# A nanobody against the acidic strand surface of HisH

The nanobody covers a patch of strands and neighboring loops on bacterial HisH, a subunit of imidazole glycerol phosphate synthase. The patch mixes acidic side chains with aromatic rings and leucines.

Target sequence: MIGVIDYGLGNLTSVAGAVQKVGFEPVISSEATDLGRCEKLILPGVGAFGDGMRNLNDRGLVLPLTKMVMERRMPVLGICLGFQLLAKSSSEFGNNNGLGWLDARVSRLQPEDPALRIPHVGWNELYQKGDSILFDDIPELPLFYYVHSYKLETSAVETVIGECDYGGTFAAAIQSGSIFGTQFHPEKSQQHGLALLRNFLEKA

Starting nanobody (VHH): QLQLVESGGGLVQAGGSMRLSCAASGTISSYVMGWHRQAPGKQRELVAKILRDRTAYDDSVKGRFTISRDNTKNTVYLQMNSLKVEDTAVYYCAARASFGEEFDYWGQGTQVTVSS

Modelled complex:
Amino acid sequence: MIGVIDYGLGNLTSVAGAVQKVGFEPVISSEATDLGRCEKLILPGVGAFGDGMRNLNDRGLVLPLTKMVMERRMPVLGICLGFQLLAKSSSEFGNNNGLGWLDARVSRLQPEDPALRIPHVGWNELYQKGDSILFDDIPELPLFYYVHSYKLETSAVETVIGECDYGGTFAAAIQSGSIFGTQFHPEKSQQHGLALLRNFLEKA
Amino acid sequence: QLQLVESGGGLVQAGGSMRLSCAASGTISSYVMGWHRQAPGKQRELVAKILRDRTAYDDSVKGRFTISRDNTKNTVYLQMNSLKVEDTAVYYCAARASFGEEFDYWGQGTQVTVSS
């Protein structure tokens, strides 16, 4: 069973639908006991970083999830906002502490090309870096769907498994041990998104 | 406004080779550059694309075609080897600055005709 973390933000139905479509059973829950029984976790989300952390805190999920991920090494995939929440902090609407599972911070996109608007919305190529099980059987320069105004930055460059260009380069996919994340939405990225999700669910 | 001008097309016998060039009016280093082709009565299709040092190809041309670029000359190339009659088409250079499945800038095209 695959735990889809419900903290009140995100496209939970779309994520759960994609999990089912690739042959796995999703469990949507906000209860730590339900999530702790799952094999793997998906942290979805859309919206503001501070709202996401507030909702996780209000539901009592931060400490239990941290134990599952950092102590039990339960595989987790963070998607979009859920990817950003893995960082230590964000500058979105002030200064907010994140989950701190990745040595990273979140800041606003600053595209060098003035024709590029924020948010970054649409399909864009992933520049694959190094080998990762997430990209098994996915061709070079696959297109994924993005919708975001903020980006994750890390000095642990070895954890960046994919980049994306949008008037500059940002980390679009990360793997640190059993912690995975994508800025794009695999559940909205058609065949390559489903392949990436299947790779996580089968091989992580 | 990026402008793209193709050159190098023409008539070639099957099994032969041809190199297409695409001159850009400005810096292309941050673009996804691509070659598309359109045979008579068919839809335009992506043949090859390049981003940084990565290339991707349509299955029908893998191993025969090579996309490359020279950022100092703002030029993109398509080397076409082992040409087949089925490769006959108008070839278009295209560029995409940011996002989407569609390319933003298009050249006017160059005809490639492969005779048997």

All structures and effects on binding described here are computed, not measured. Numbering runs sequentially along each chain and follows no antibody scheme.

At the start, binder Lys49 and Arg96 both pair with target Glu125. The binder's CDR2 loop carries two arginines that reach other acids, while CDR3 lies against target Trp123, Asn124 and Tyr166. Each mutant is compared with its parent, the best design up to that point.

## CDR2 and the target's acids

The mutant combining V32R, R52M and G100I is a poorer predicted binder. Binder Arg32 gains a salt bridge to target Glu125 and a hydrogen bond to Asn124. Neutral Met52, however, gives up the arginine's salt bridges to target Glu163 and Asp165 and its hydrogen bond to Thr169, while Ile100 loses the glycine's backbone bond to target Trp123. The losses seem to outweigh the gains, though the three effects cannot be separated.

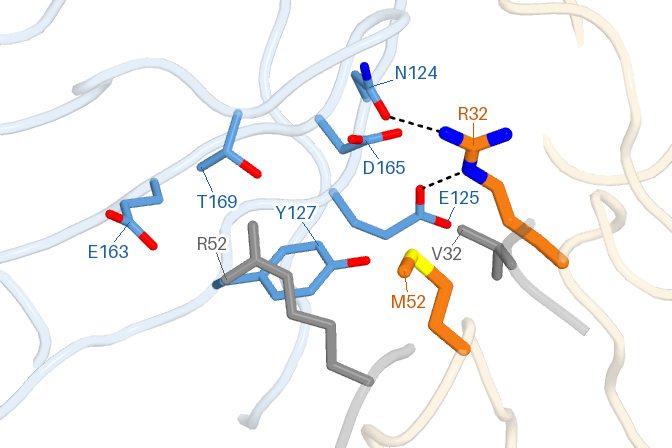
R52M and V32R, with old side chains in gray, new ones in orange and target residues, including Glu125, Glu163 and Asp165, in blue. Dashes in these pictures mark polar contacts in a single prediction; the description keeps to bonds found in a majority of the models.

K49H is predicted to diminish binding sharply. The parent's lysine forms a salt bridge with target Glu125, rests against Leu141 and donates a hydrogen bond to that leucine's backbone. The mutant cannot be placed reliably on the target. Histidine is shorter and mostly neutral, so it probably cannot serve both partners.

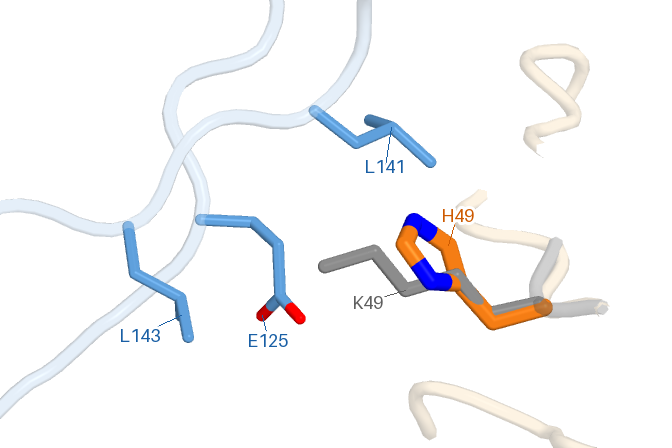
K49H laid onto the parent's pose, beside target Glu125, Leu141 and Leu143.

With K49T, the modelled interaction gets much weaker, again without a dependable binding mode. Threonine can form hydrogen bonds, but it has neither the reach nor the charge of lysine, which suggests that polarity alone is insufficient here.

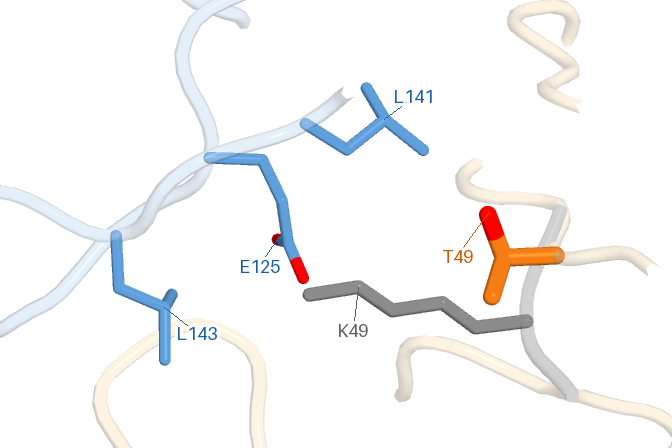
K49T with target Glu125, Leu141 and Leu143.

Together, R54W, A56Y and E101V are expected to reduce affinity greatly. In the parent, binder Arg54 lies against target Tyr127 and Leu141, bonds to the backbone of Gln128 and pairs with Glu140. Binder Ala56 only grazes the target, and Glu101 leans on target Trp123. The mutant's placement is too uncertain to show what the new side chains do.

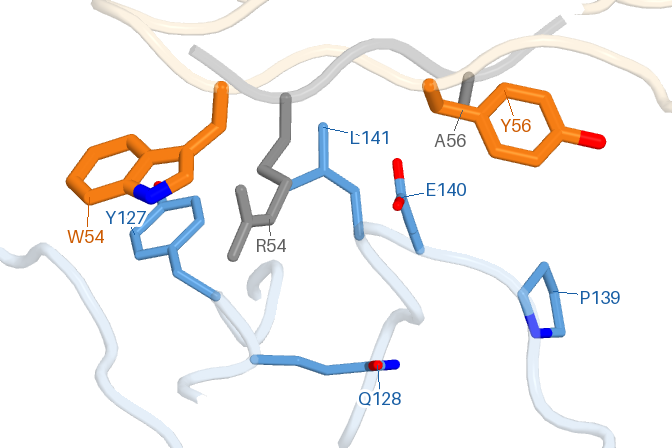
R54W and A56Y near target Tyr127, Gln128, Glu140 and Leu141.

R54W alone is computed to be highly unfavorable, so it is enough to unsettle the complex without the other two substitutions. No trustworthy pose emerges. Tryptophan offers plenty of nonpolar surface, but its rigid, uncharged ring may fit poorly where a flexible arginine reaches target Glu140.

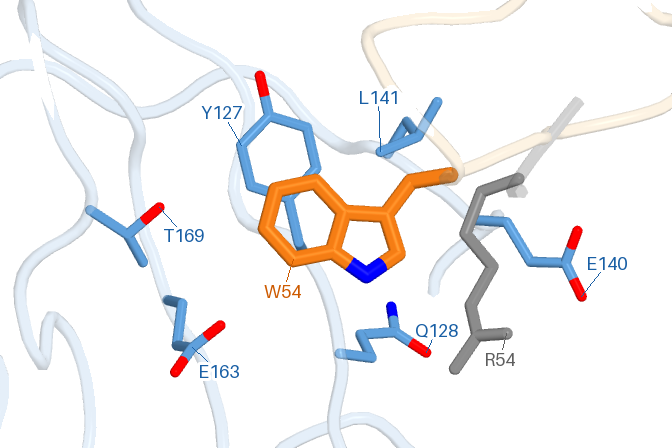
R54W with target Tyr127, Gln128, Glu140 and Leu141.

## The CDR3 backbone and the surface around Leu141

The S98P mutant is a better predicted binder and becomes the parent. Binder Ser98 contacts target Tyr166 and bonds through its backbone to Asn124, whereas the proline makes no lasting contact. Elsewhere, binder Leu51 moves from target Leu141 to Glu125 and Tyr127, and binder Ala56 settles against target Glu140. These exchanges do not clearly explain the gain. Proline may help by restricting the shape of the loop.

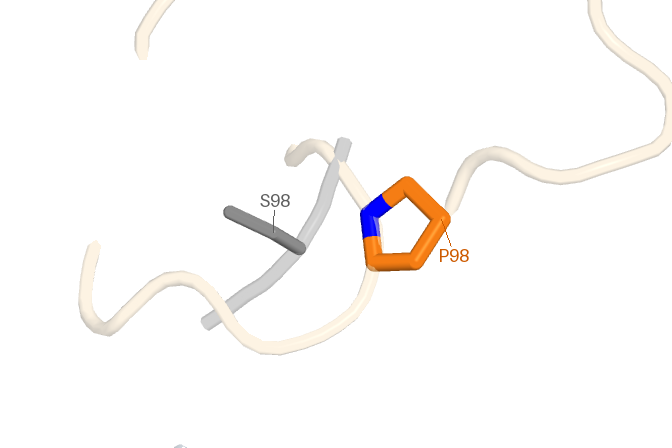
S98P, with the old binder laid onto the new pose and no target residue near enough to draw.

On this new parent, K49F is expected to reduce affinity severely, and the binding mode becomes uncertain. Phenylalanine could in principle lie against target Leu141, but its ring can supply neither the salt bridge to Glu125 nor the hydrogen bond to the target backbone.

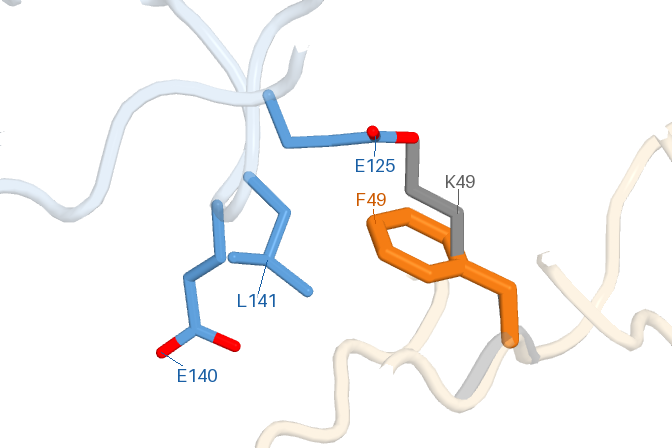
K49F laid onto the parent's pose, beside target Glu125, Glu140 and Leu141.

Combining R54H, F99Y and G100K makes the modelled interaction far weaker. The parent's Phe99 nestles among target Leu116, His120, Gly122, Asn124 and Tyr166 and forms a backbone bond with Trp123. Tyr99 keeps only Leu116 and Tyr166, and Lys100 finds no steady partner where the glycine makes slight contact. Binder His54 still lies against target Tyr127 and Leu141 and bonds to the Gln128 backbone. The clearest losses are in CDR3, but no single substitution can be blamed.

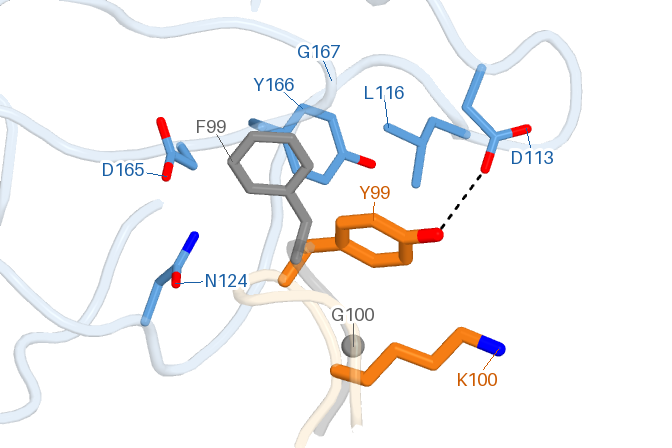
F99Y and G100K, with the old binder laid onto the new pose, near target Leu116, Asn124 and Tyr166.

## CDR3 beside Leu116, Trp123 and Asn124

S30T, A97V and F99G together are predicted to boost binding substantially, and all three are carried forward. The pose shifts. Binder Val97 reaches target Leu116, a nonpolar contact that alanine lacks, and Gly99 trades the phenylalanine's broad contacts for a backbone bond to target Asn124. Binder Arg52 gains a salt bridge to target Glu163 and contact with Tyr127, while binder Leu51 returns to target Leu141. Position 30 has no steady contact before or after. Removing the ring may let the nanobody seat differently, but the credit belongs to the set.

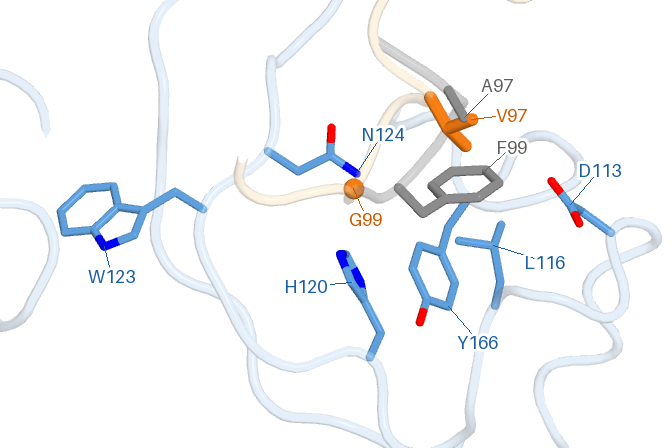
F99G and A97V, with the old binder laid onto the new pose, near target Leu116, Trp123, Asn124 and Tyr166.

The mutant carrying L51Q, G99S and G100F is a much poorer predicted binder. Binder Gln51 gives up the leucine's contact with target Leu141 and bonds to Asn124. The backbone at position 99 switches from target Asn124 to Trp123, which Phe100, like the glycine, merely brushes. As the pose shifts, binder Arg52 loses target Tyr127, Glu163 and Thr169, a plausible source of the cost.

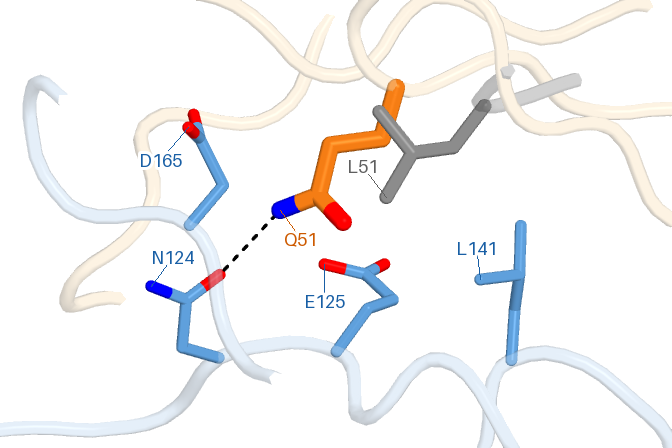
L51Q with target Asn124, Glu125, Leu141 and Asp165.

The set P98S, G99F and E101F is computed to be strongly unfavorable. In the parent, binder Pro98 now rests on target Asp165, and serine loses that contact. Binder Phe99 touches target Val121, Gly122, Asn124 and Tyr166 but lacks the glycine's backbone bond to Asn124. Phe101 meets target Trp123 and Leu143, where the glutamate has no steady partner. Added aromatic contact evidently does not guarantee a better prediction.

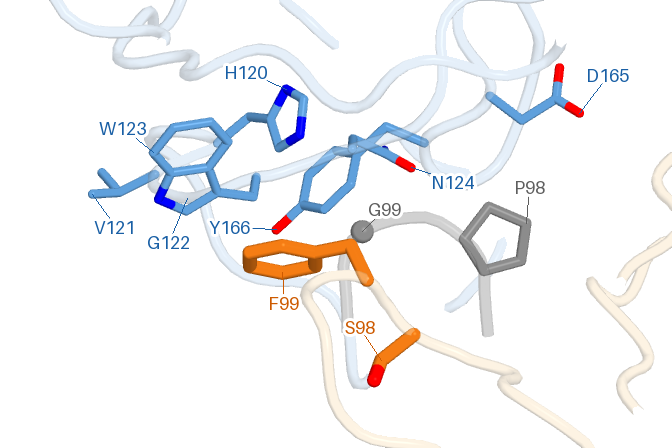
G99F and P98S with target Val121, Gly122, Asn124, Asp165 and Tyr166.

A56G, P98L and E102D are predicted to diminish binding markedly. Binder positions 56 and 102 have little or no contact in either form, while Leu98 loses the proline's contact with target Asp165. The pose shifts, and binder Arg52 parts from target Tyr127 and Glu163. This fits a role for proline in shaping the loop, although P98L is not isolated.

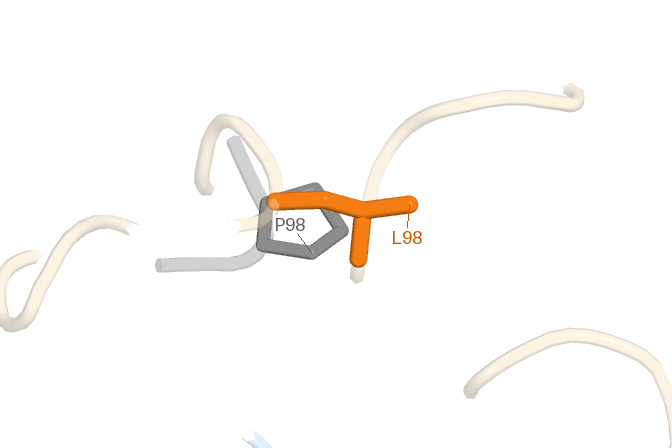
P98L, with the old binder laid onto the new pose and no target residue close enough to show.

## Glu125 and its surroundings

With R54K, R96E and G99Y, the modelled interaction gets much weaker, and no reliable pose is found. Glu96 puts a negative charge where the parent's arginine pairs with target Glu125, making repulsion likely. Lys54 keeps its charge but loses arginine's hydrogen-bonding geometry near target Gln128 and Glu140, and Tyr99 adds bulk where glycine bonds to target Asn124. Any of these may contribute.

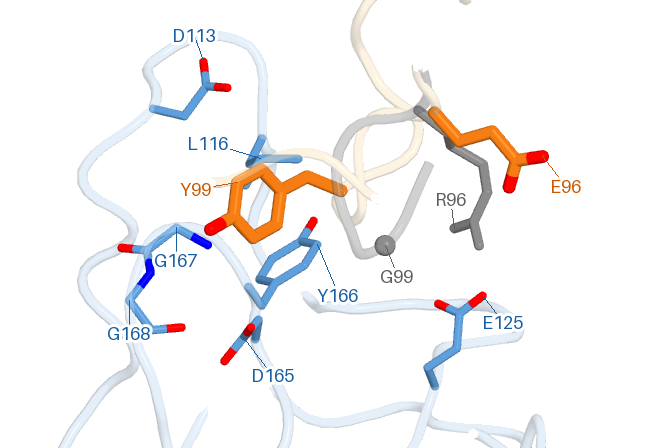
G99Y and R96E laid onto the parent's pose, near target Leu116, Glu125, Asp165 and Tyr166.

K49Y gives a far poorer predicted binder whose position on the target is unresolved. Tyrosine's hydroxyl can donate a hydrogen bond, but it cannot replace the salt bridge to target Glu125. Like histidine, threonine and phenylalanine, it lacks a positive charge on a long, flexible arm, which appears to be what this site needs.

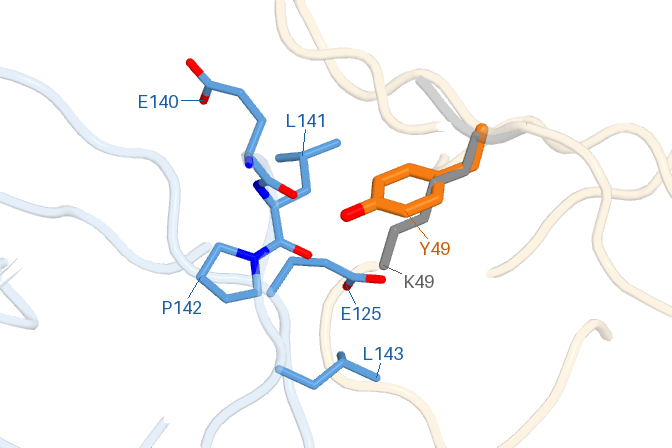
K49Y laid onto the parent's pose, beside target Glu125, Glu140, Leu141 and Leu143.

K49S, R52W and R96K together are expected to reduce affinity steeply, and the complex cannot be modelled with confidence. Serine removes one charge facing target Glu125, and tryptophan removes the charge facing Glu163 and Asp165. Binder Lys96 could still pair with target Glu125, but its own effect is hidden among the others.

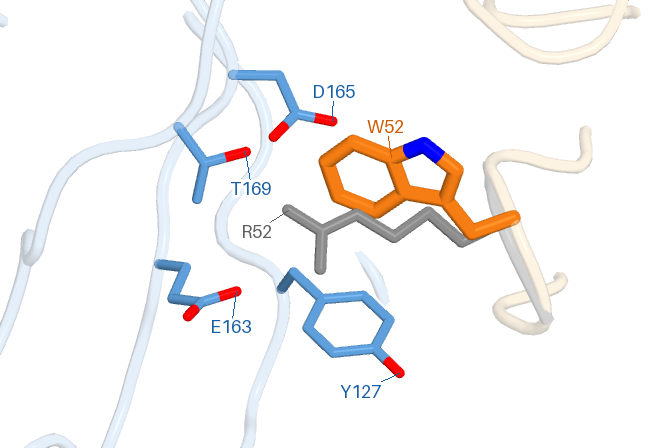
R52W laid onto the parent's pose, with target Tyr127, Glu163, Asp165 and Thr169.

## The CDR3 turn at Asn124

G99N alone is computed to be very unfavorable. The glycine's backbone bond to target Asn124 disappears, and the asparagine only skims Leu116, Trp123, Asn124 and Tyr166. New backbone bonds, from binder Pro98 to target Asn124 and from binder Gly100 to target Trp123, do not compensate. In this parent, the turn probably relies on glycine's small size or backbone freedom.

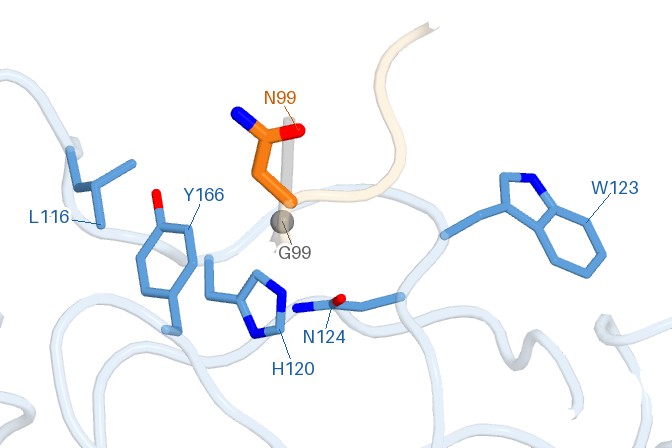
G99N with target Leu116, His120, Trp123, Asn124 and Tyr166.

## The whole interface

The best design overall carries S30T, A97V, S98P and F99G. It is a far better predicted binder than the starting nanobody, and its interface is modelled with confidence.

Final sequence: QLQLVESGGGLVQAGGSMRLSCAASGTISTYVMGWHRQAPGKQRELVAKILRDRTAYDDSVKGRFTISRDNTKNTVYLQMNSLKVEDTAVYYCAARVPGGEEFDYWGQGTQVTVSS

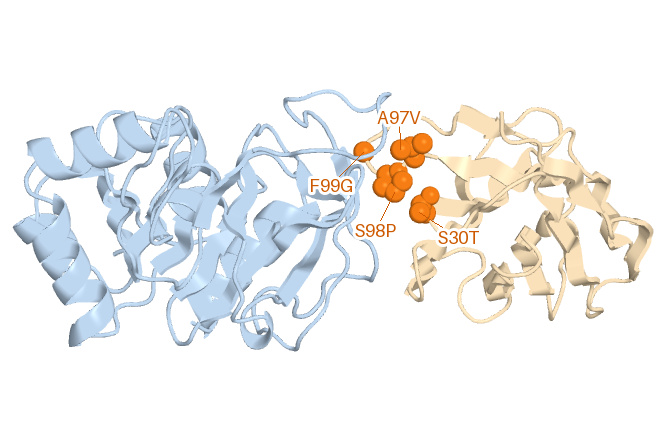
The final complex, with the target in pale blue, the binder in pale orange and side chains that differ from the start as orange spheres.

The predictions favor long, positively charged side chains facing this target's acids: binder Lys49 and Arg96 at Glu125, Arg52 at Glu163 and Asp165, and Arg54 at Glu140. Single substitutions support keeping Lys49 and Arg54, while the case for Arg52 and Arg96 rests on contacts and combined substitutions. Around these charges, binder Leu51 covers target Leu141, and binder Asp53 bonds to target Tyr127.

In CDR3, the predictions favor compact residues: a small nonpolar Val97 against target Leu116, Pro98 against Asp165, and Gly99 with its backbone bonded to Asn124. Thr30 has no demonstrated role. They argue against neutralizing or reversing the binder's positive charges, placing aromatic rings at those positions, or enlarging Gly99 in this loop, even when doing so adds contacts.